Side-chain requirements of a minibinder against an SNase-like nuclease

The target was an SNase-like nuclease from Phyllobacteriaceae, or possibly one domain of it, with the sequence: MPICGSGQRVNCVVDGDTIWINREKFRLEGFNAPEMNGSCDRERRLAVQARDELRRALNGHRFTIERNGQDRYGRTLATIRVEGRDVGQGLIRKGLAHEWRGFKENWC

The starting design was a helical minibinder of 89 residues: SRERRRRRRKVRKLLKRLDEAIDIDLDNALDIAAEIIENKDKLYPDDGDAMAKLKRAIELAKEANAAIGKDDERARRVLRRILRILRQV

Predicted complex (target, then binder):
């Protein structure tokens, strides 16, 4: 599964919390990923690492998608599991995401 | 209050980041737009004109969300309209 480029998207990773599978976009929930356009160099670098780690965790593995409804902007919220484990928890263990506590935490 | 000033500074920073993101990463741009809307909802709850503009921005955000990855030029145009609206609130 590649990193998403321009044009039509089928199966690709956008960043640490957004992915396309079978032409459907999913926003992963339960954690805060650093932003690709974050406010400091550290956040931006961690965002690239989180994106690449999400891609690596899914490539070559069977995974499941749990759809959790939509947010107010129409984004489909989801949890993805590999071997029963939430990939978001894997990112947190590697320091590439924070546990969701109801607010966005500072990476800088 | 201190909290309102902090939120206004955060929003100004986010507006600059949204402007930059529209040309680089449309999904990130949409995320930033959503964050601005969430913060401005808290700043102007009793201002009917501001709330009407934010409602319009939400509808445009839905349109941008649907266009990203399918018609990126349309998504970019819609996100620029959102930016213009959010600067007016």
């Amino acid at each position: 599964m590649p990193i998403c480029g321009s044009g039509q998207r089928v199966n690709c990773v956008v960043d640490g919390d957004t992915i396309w599978i079978n032409r459907e976009k999913f926003r992963l929930e339960g954690f805060n990923a650093p932003e690709m356009n974050g406010s400091c160099d550290r956040e931006r670098r961690l965002a690239v690492q989180a994106r690449d780690e999400l891609r690596r965790a899914l490539n070559g593995h069977r995974f499941t998608i749990e759809r959790n409804g939509q947010d107010r902007y129409g984004r489909t919220l989801a949890t993805i599991r590999v071997e029963g484990r939430d990939v978001g928890q894997g990112l947190i263990r590697k320091g590439l995401a924070h546990e969701w506590r109801g607010f966005k935490e500072n990476w800088c | 209050s201190r909290e309102r000033r902090r939120r206004r500074r955060k929003v100004r920073k986010l507006l600059k980041r949204l402007d930059e993101a529209i040309d680089i990463d449309l999904d990130n741009a949409l995320d930033i737009a959503a964050e601005i809307i969430e913060n401005k909802d808290k700043l102007y709850p009793d201002d009917g004109d501001a709330m009407a503009k934010l409602k319009r921005a939400i509808e445009l955000a839905k349109e941008a969300n649907a266009a990203i990855g399918k018609d990126d030029e349309r998504a970019r145009r819609v996100l620029r309209r959102i930016l213009r609206i959010l600067r007016q609130v």

The site combined strand residues of the target, including V14, K25, R27 and R75, with loops carrying R9, N37, R72 and Y73. The binder's second helix met its basic side chains with D27, D31, E38 and D41, while binder A34, I58 and K62 lay against target Y73. All structures were computed, and every change in binding is a model's estimate of the interface, not a measurement. Each mutant was built on the current lead, initially the starting design, and compared with it.

The V89I mutant's affinity was predicted to stay level with the current lead. Neither valine nor the slightly larger isoleucine made a lasting contact with the target from the binder's C-terminus, and valine was retained.

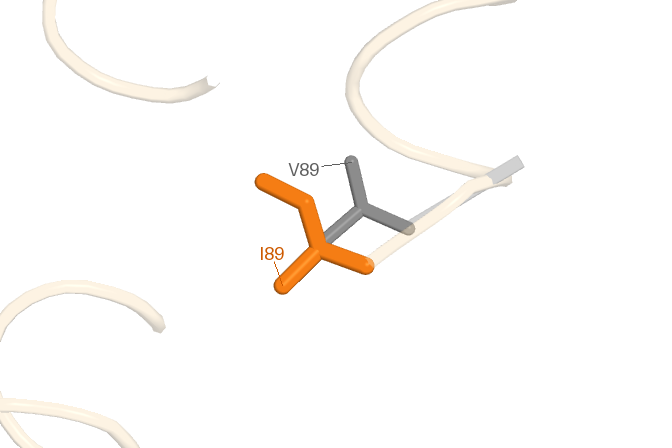
The V89I site, with the old side chain in gray and the new in orange; target residues, blue in the close-ups, are too distant to appear here. Here and below, any dashes link polar atoms that lie close in one sampled model; the description keeps to bonds found in a majority of the models.

In the D31Q mutant, the binder's modelled hold on the target was essentially unchanged. In the second helix, D31 had formed salt bridges with target R27 and R75 but also sat near the like-charged D15. Glutamine instead hydrogen-bonded to target R27 and E35. Relief of repulsion may have offset the lost attraction, and the lead kept D31.

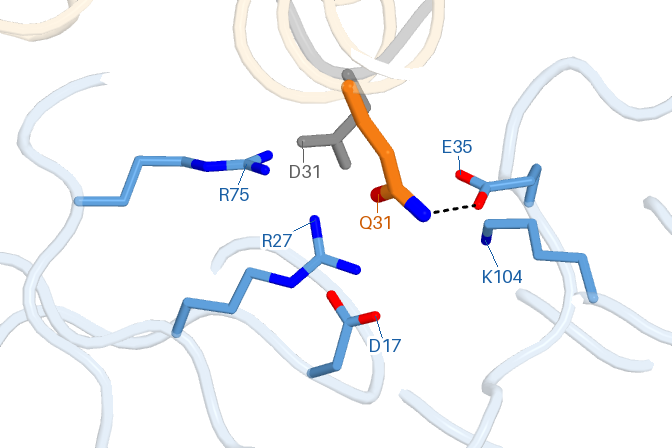
The D31Q mutation with target D17, R27, E35, R75 and K104.

Predicted affinity for the I24Q mutant went up. Neither residue at this position in the first helix held a steady contact with the target, and elsewhere the salt bridge from binder D27 to target K25 disappeared. The contacts therefore did not explain the gain. The mutant became the current lead.

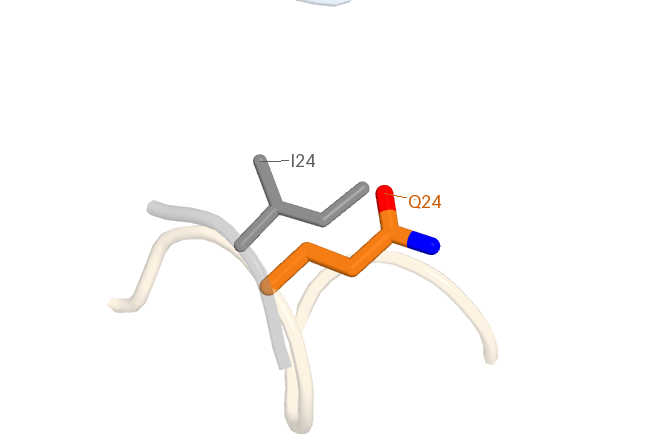
The I24Q site, with no target residue near enough to be drawn.

Once K70R was introduced, the design became a tighter binder in the model, and the mutation was carried forward. In the loop after the third helix, lysine had simply rested against target W20. Arginine kept that packing and hydrogen-bonded to the backbone of target R23, while its own backbone bonded to target Q8. Binder G69 also gained a backbone hydrogen bond with target R9, and binder R17 a salt bridge with target E35. Arginine's flat guanidinium group can lie against an aromatic ring while donating hydrogen bonds, which may have anchored the loop.

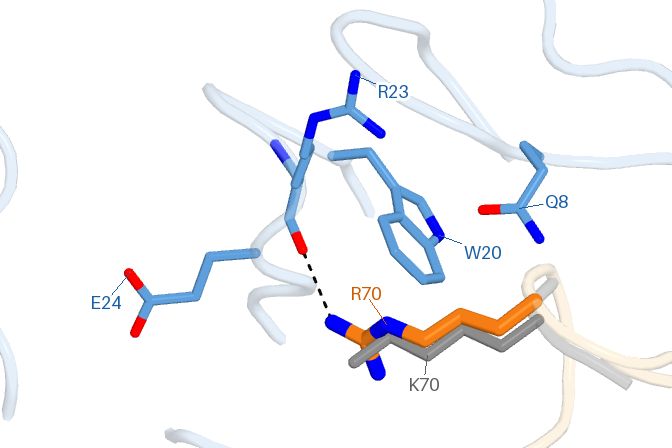
The K70R mutation with target Q8, W20, R23 and E24.

The complex formed by the D25S mutant was predicted to be no different in strength from that of the current lead. Neither aspartate nor serine engaged the target steadily from the loop between the first two helices, so the charge seemed to matter little there. The mutation was not kept.

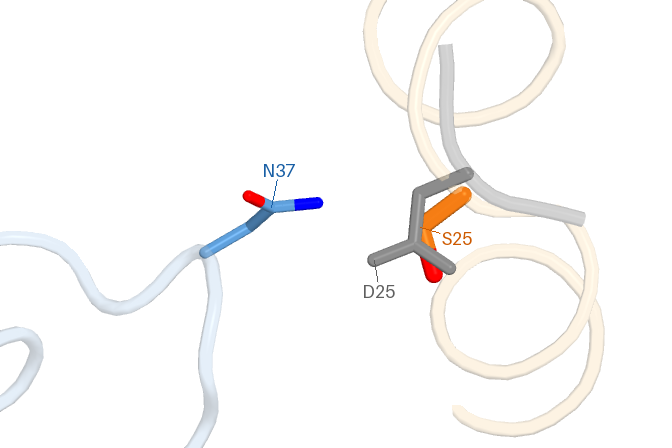
The D25S mutation with target N37.

Relative to the current lead, R70A made the design a far poorer predicted binder. Alanine could not reach target W20 or R23, and the loop's backbone bonds to target Q8 and R9 vanished as well. Binder D27 regained its salt bridge with target K25, and binder L30 and A61 settled against target R75 and Y73, but these contacts apparently could not replace the loop's anchor. R70 was retained.

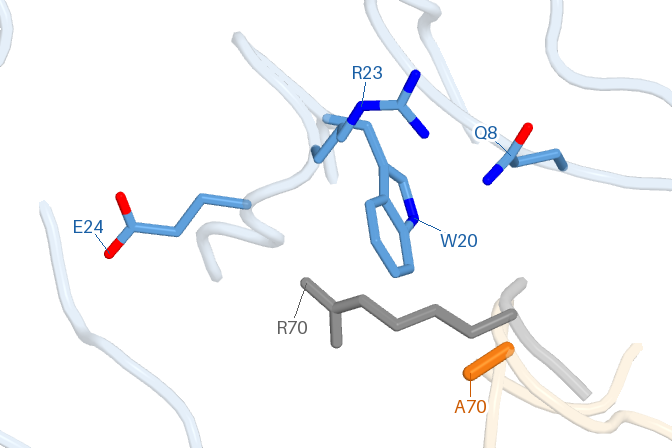
The R70A mutation with target Q8, W20, R23 and E24.

The A61L mutant's computed affinity remained about level with the current lead. From the third helix, leucine packed against target Y73, which alanine had only grazed. However, the hydrogen bond from the backbone of binder A34 to Y73 was lost, as was the salt bridge from binder R17 to target E35. Gains and losses may have cancelled, and alanine stayed.

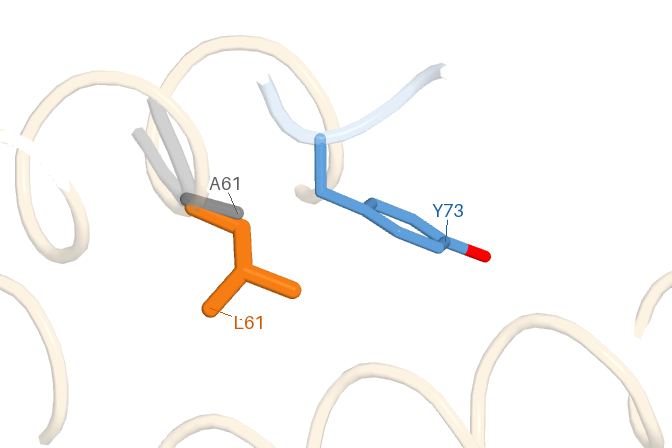
The A61L mutation with target Y73.

In the D27S mutant, the predicted hold on the target was much weaker. In the second helix, aspartate had formed a salt bridge with target R9 and packed against target V14. Serine, shorter and uncharged, offered only a hydrogen bond to target K25. The backbone bonds from binder G69 and R70 to target R9 and Q8 also disappeared, suggesting that the carboxylate helped position the target's R9 loop. The lead kept D27.

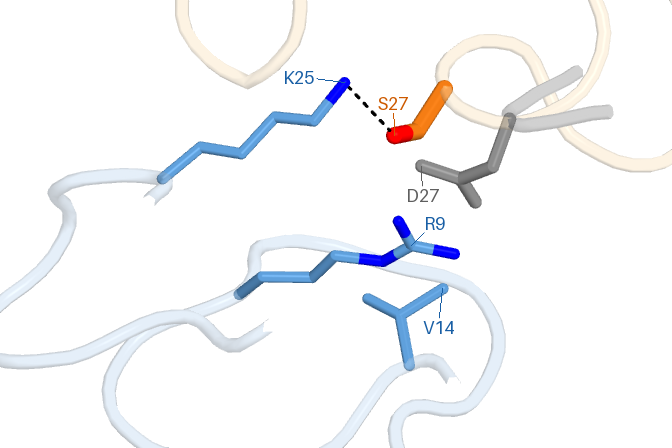
The D27S mutation with target R9, V14 and K25.

Predicted affinity for the D72N mutant stayed about the same, and it was not adopted. In the fourth helix, aspartate had brushed target S6 and G7, whereas the similarly sized asparagine brushed only S6. The backbone bonds from binder G69 and R70 were again lost, this time without evident cost, so their absence alone was unlikely to explain the declines with R70A and D27S.

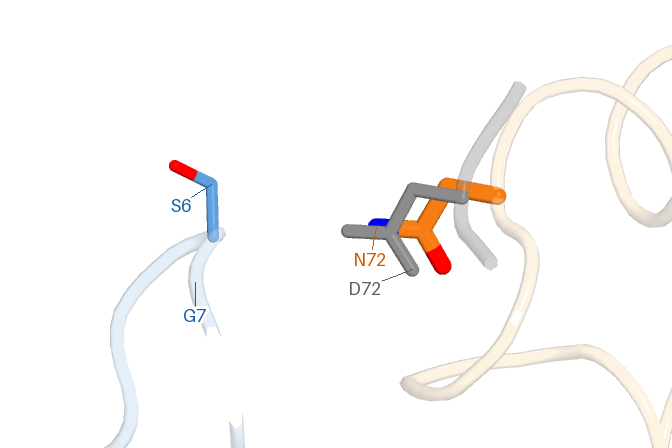
The D72N mutation with target S6 and G7.

With R70L, the design became a weaker binder in the model. Leucine made only glancing contact with target Q8, and preserved neither arginine's packing on target W20 nor its hydrogen bonds. A branched hydrophobic side chain seemed a poor substitute, although the decline was smaller than with alanine. Arginine remained in the lead.

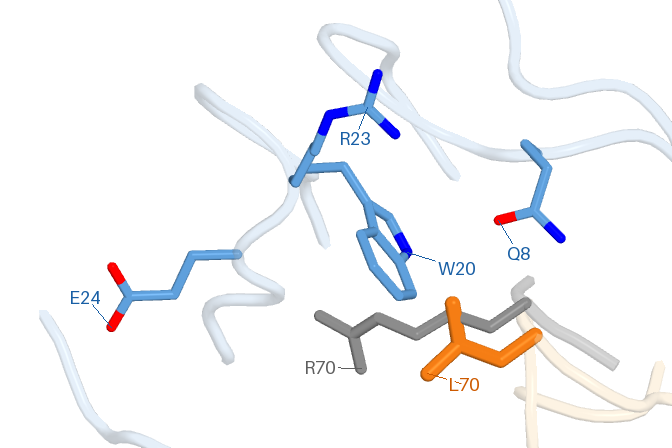
The R70L mutation with target Q8, W20, R23 and E24.

The complex formed by the R70M mutant was predicted to be looser than that of the current lead, which was retained. The long, flexible methionine did pack against target W20, but the hydrogen bonds to target R23 and Q8 were missing. Lysine had shown the same pattern, suggesting that arginine's advantage lay in combining aromatic packing with hydrogen bonding.

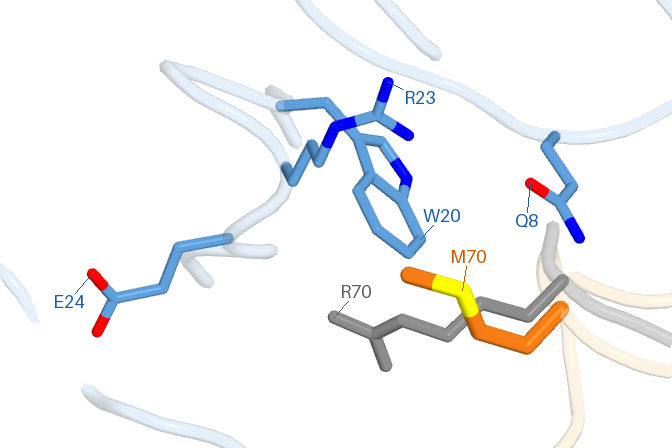
The R70M mutation with target Q8, W20, R23 and E24.

Relative to the current lead, A34I made the design a better predicted binder. In the second helix, alanine had packed against target Y73 and hydrogen-bonded to it through the backbone. Isoleucine gave up that bond but packed against both Y73 and target R75, plausibly filling space between the ring and the arginine side chain. Binder I32 and A61 also came to rest on target N37 and Y73, respectively, while binder R17 lost its salt bridge with target E35. This mutant became the current lead.

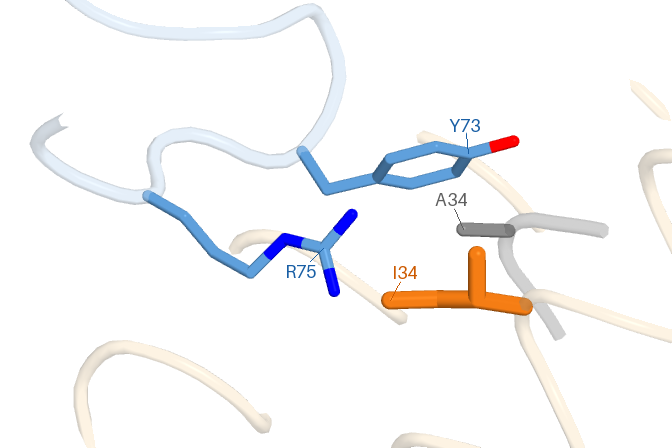
The A34I mutation with target Y73 and R75.

The K62R mutant's affinity was expected to match the current lead. From the third helix, both residues packed against target Y73, and arginine added a hydrogen bond to the backbone of target R72. That bond brought no evident benefit, perhaps because the packing was what mattered here. Lysine was retained.

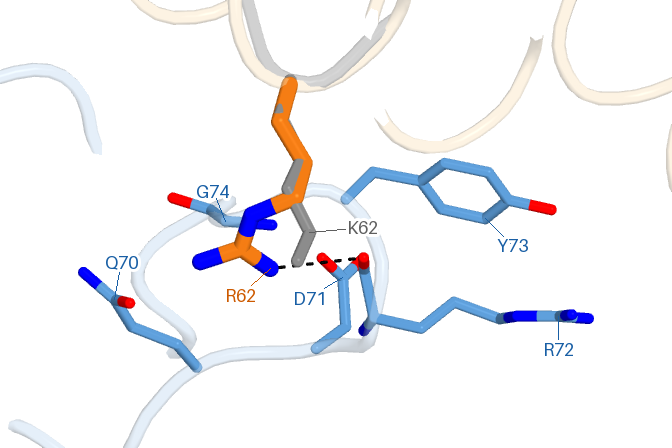
The K62R mutation with the target segment from Q70 to G74, including R72 and Y73.

In the A61T mutant, the modelled hold on the target did not appreciably change. Threonine lay against target Y73, as alanine now did, while binder I58 gained packing on target R72 and binder I32 lost it on target N37. As with leucine, extra bulk was accommodated without reward, and A61 stayed.

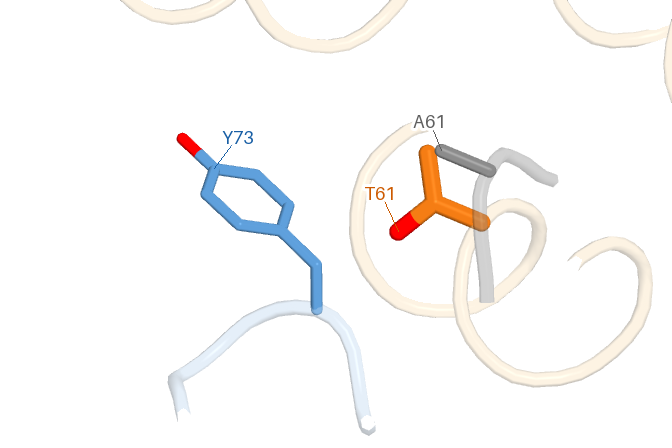
The A61T mutation with target Y73.

Predicted affinity for the G69L mutant went down. Glycine's backbone had hydrogen-bonded to that of target R9, whereas leucine made no lasting contact and the binder shifted on the target. Binder R6, K10 and L14 in the first helix met target S39, E35 and N37, while binder D27 and I32 lost their packing on target V14 and N37. The loop may have needed glycine's small size or its backbone freedom, and G69 was retained.

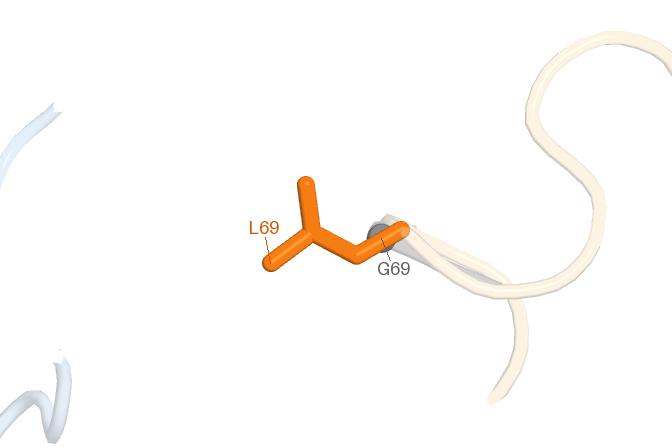
The G69L site, with the old binder laid onto the new pose and no target residue near enough to be drawn.

Once L15K was introduced, the design was neither a tighter nor a weaker binder in the model. This position in the first helix had no steady contact with the target as either leucine or lysine, consistent with its indifference to the added charge. The lead was unchanged.

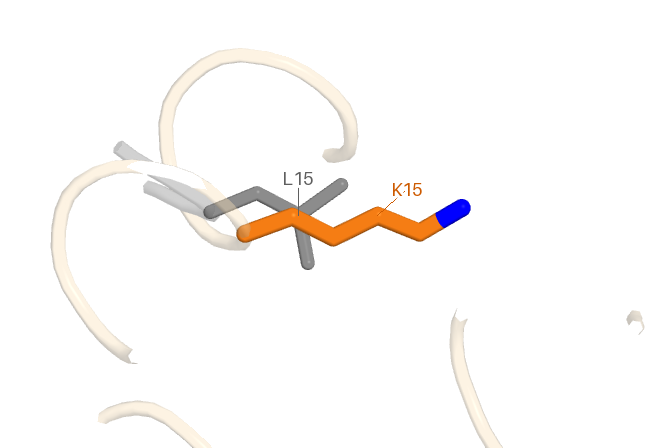
The L15K site, with no target residue near enough to be drawn.

The complex formed by the D72Y mutant was predicted to be far looser than that of the current lead. Binder D72 had by now formed a hydrogen bond to the backbone of target G7, but tyrosine made no steady contact. The binder shifted much as it had with G69L, bringing its K10 and L14 onto the target and losing the packing of its D27 and I32. Since asparagine had been tolerated, the ring's bulk was a likelier cause than the loss of charge. D72 was kept.

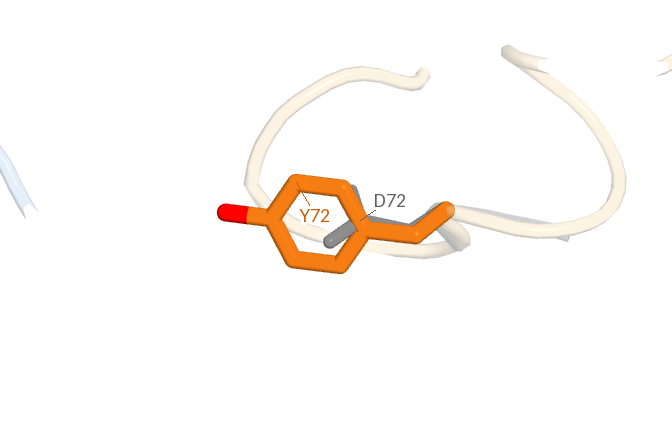
The D72Y site, with the old binder laid onto the new pose and no target residue near enough to be drawn.

Relative to the current lead, R17S left the design an equivalent binder by prediction. From the first helix, arginine had hydrogen-bonded to the backbone of target N37 and G38, but lay close to the positively charged target R44. Serine made no steady contact, removing attraction and repulsion together, which may explain the level outcome. The mutation was not adopted.

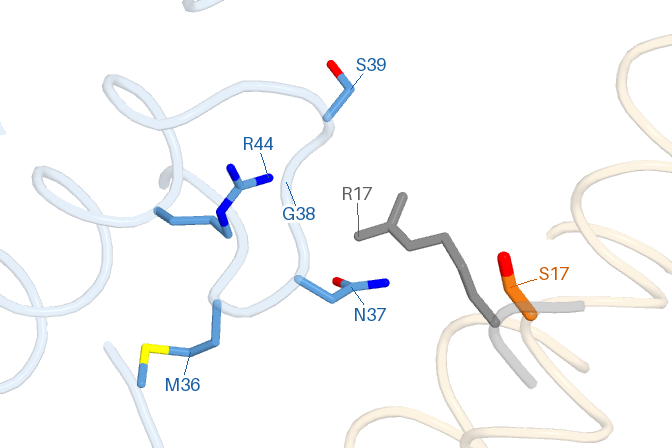
The R17S mutation with target M36, N37, G38, S39 and R44.

The best design overall carried I24Q, K70R and A34I. It was predicted to bind far better than the starting design, with a confidently modelled interface, and its sequence was: SRERRRRRRKVRKLLKRLDEAIDQDLDNALDIAIEIIENKDKLYPDDGDAMAKLKRAIELAKEANAAIGRDDERARRVLRRILRILRQV

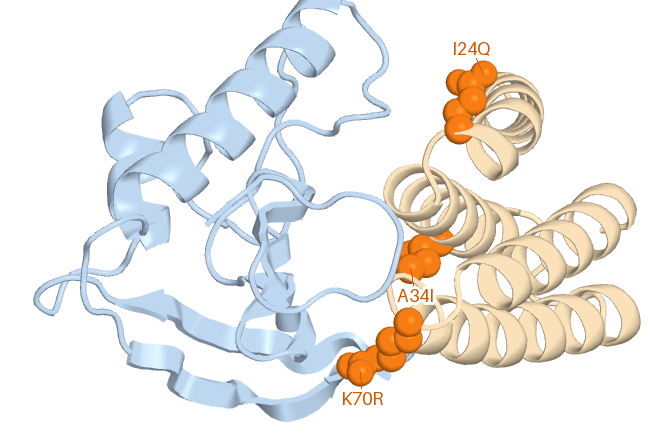
The final complex, with the target in pale blue, the binder in pale orange and the side chains that differ from the start as orange spheres.

Taken together, the predictions favored a binder that held two regions of this target. Around target R9 and W20, they favored an aspartate at binder position 27, pairing with R9 and resting on target V14, and an arginine at 70, packing on W20 while bonding to the backbone of target R23. The neighboring binder positions appeared to need little bulk, with glycine at 69 and aspartate or asparagine at 72. Around target Y73 and R75, they favored the hydrophobic isoleucine over alanine at binder position 34, within a surface where binder I37, E38, I58, A61 and K62 surrounded the tyrosine and D41 paired with target R72. Glutamine was also preferred to isoleucine at binder position 24, for reasons the contacts did not reveal.

The predictions argued against serine at binder position 27, against replacing R70 with lysine or a nonpolar residue, and against large side chains at 69 or 72, which displaced the binder. They gave no reason to enlarge residues 61 or 62, and were indifferent to the exchanges tried at 17 and 31, where favorable contacts came with a like charge nearby, and at 15, 25 and 89, which made no steady contact with the target.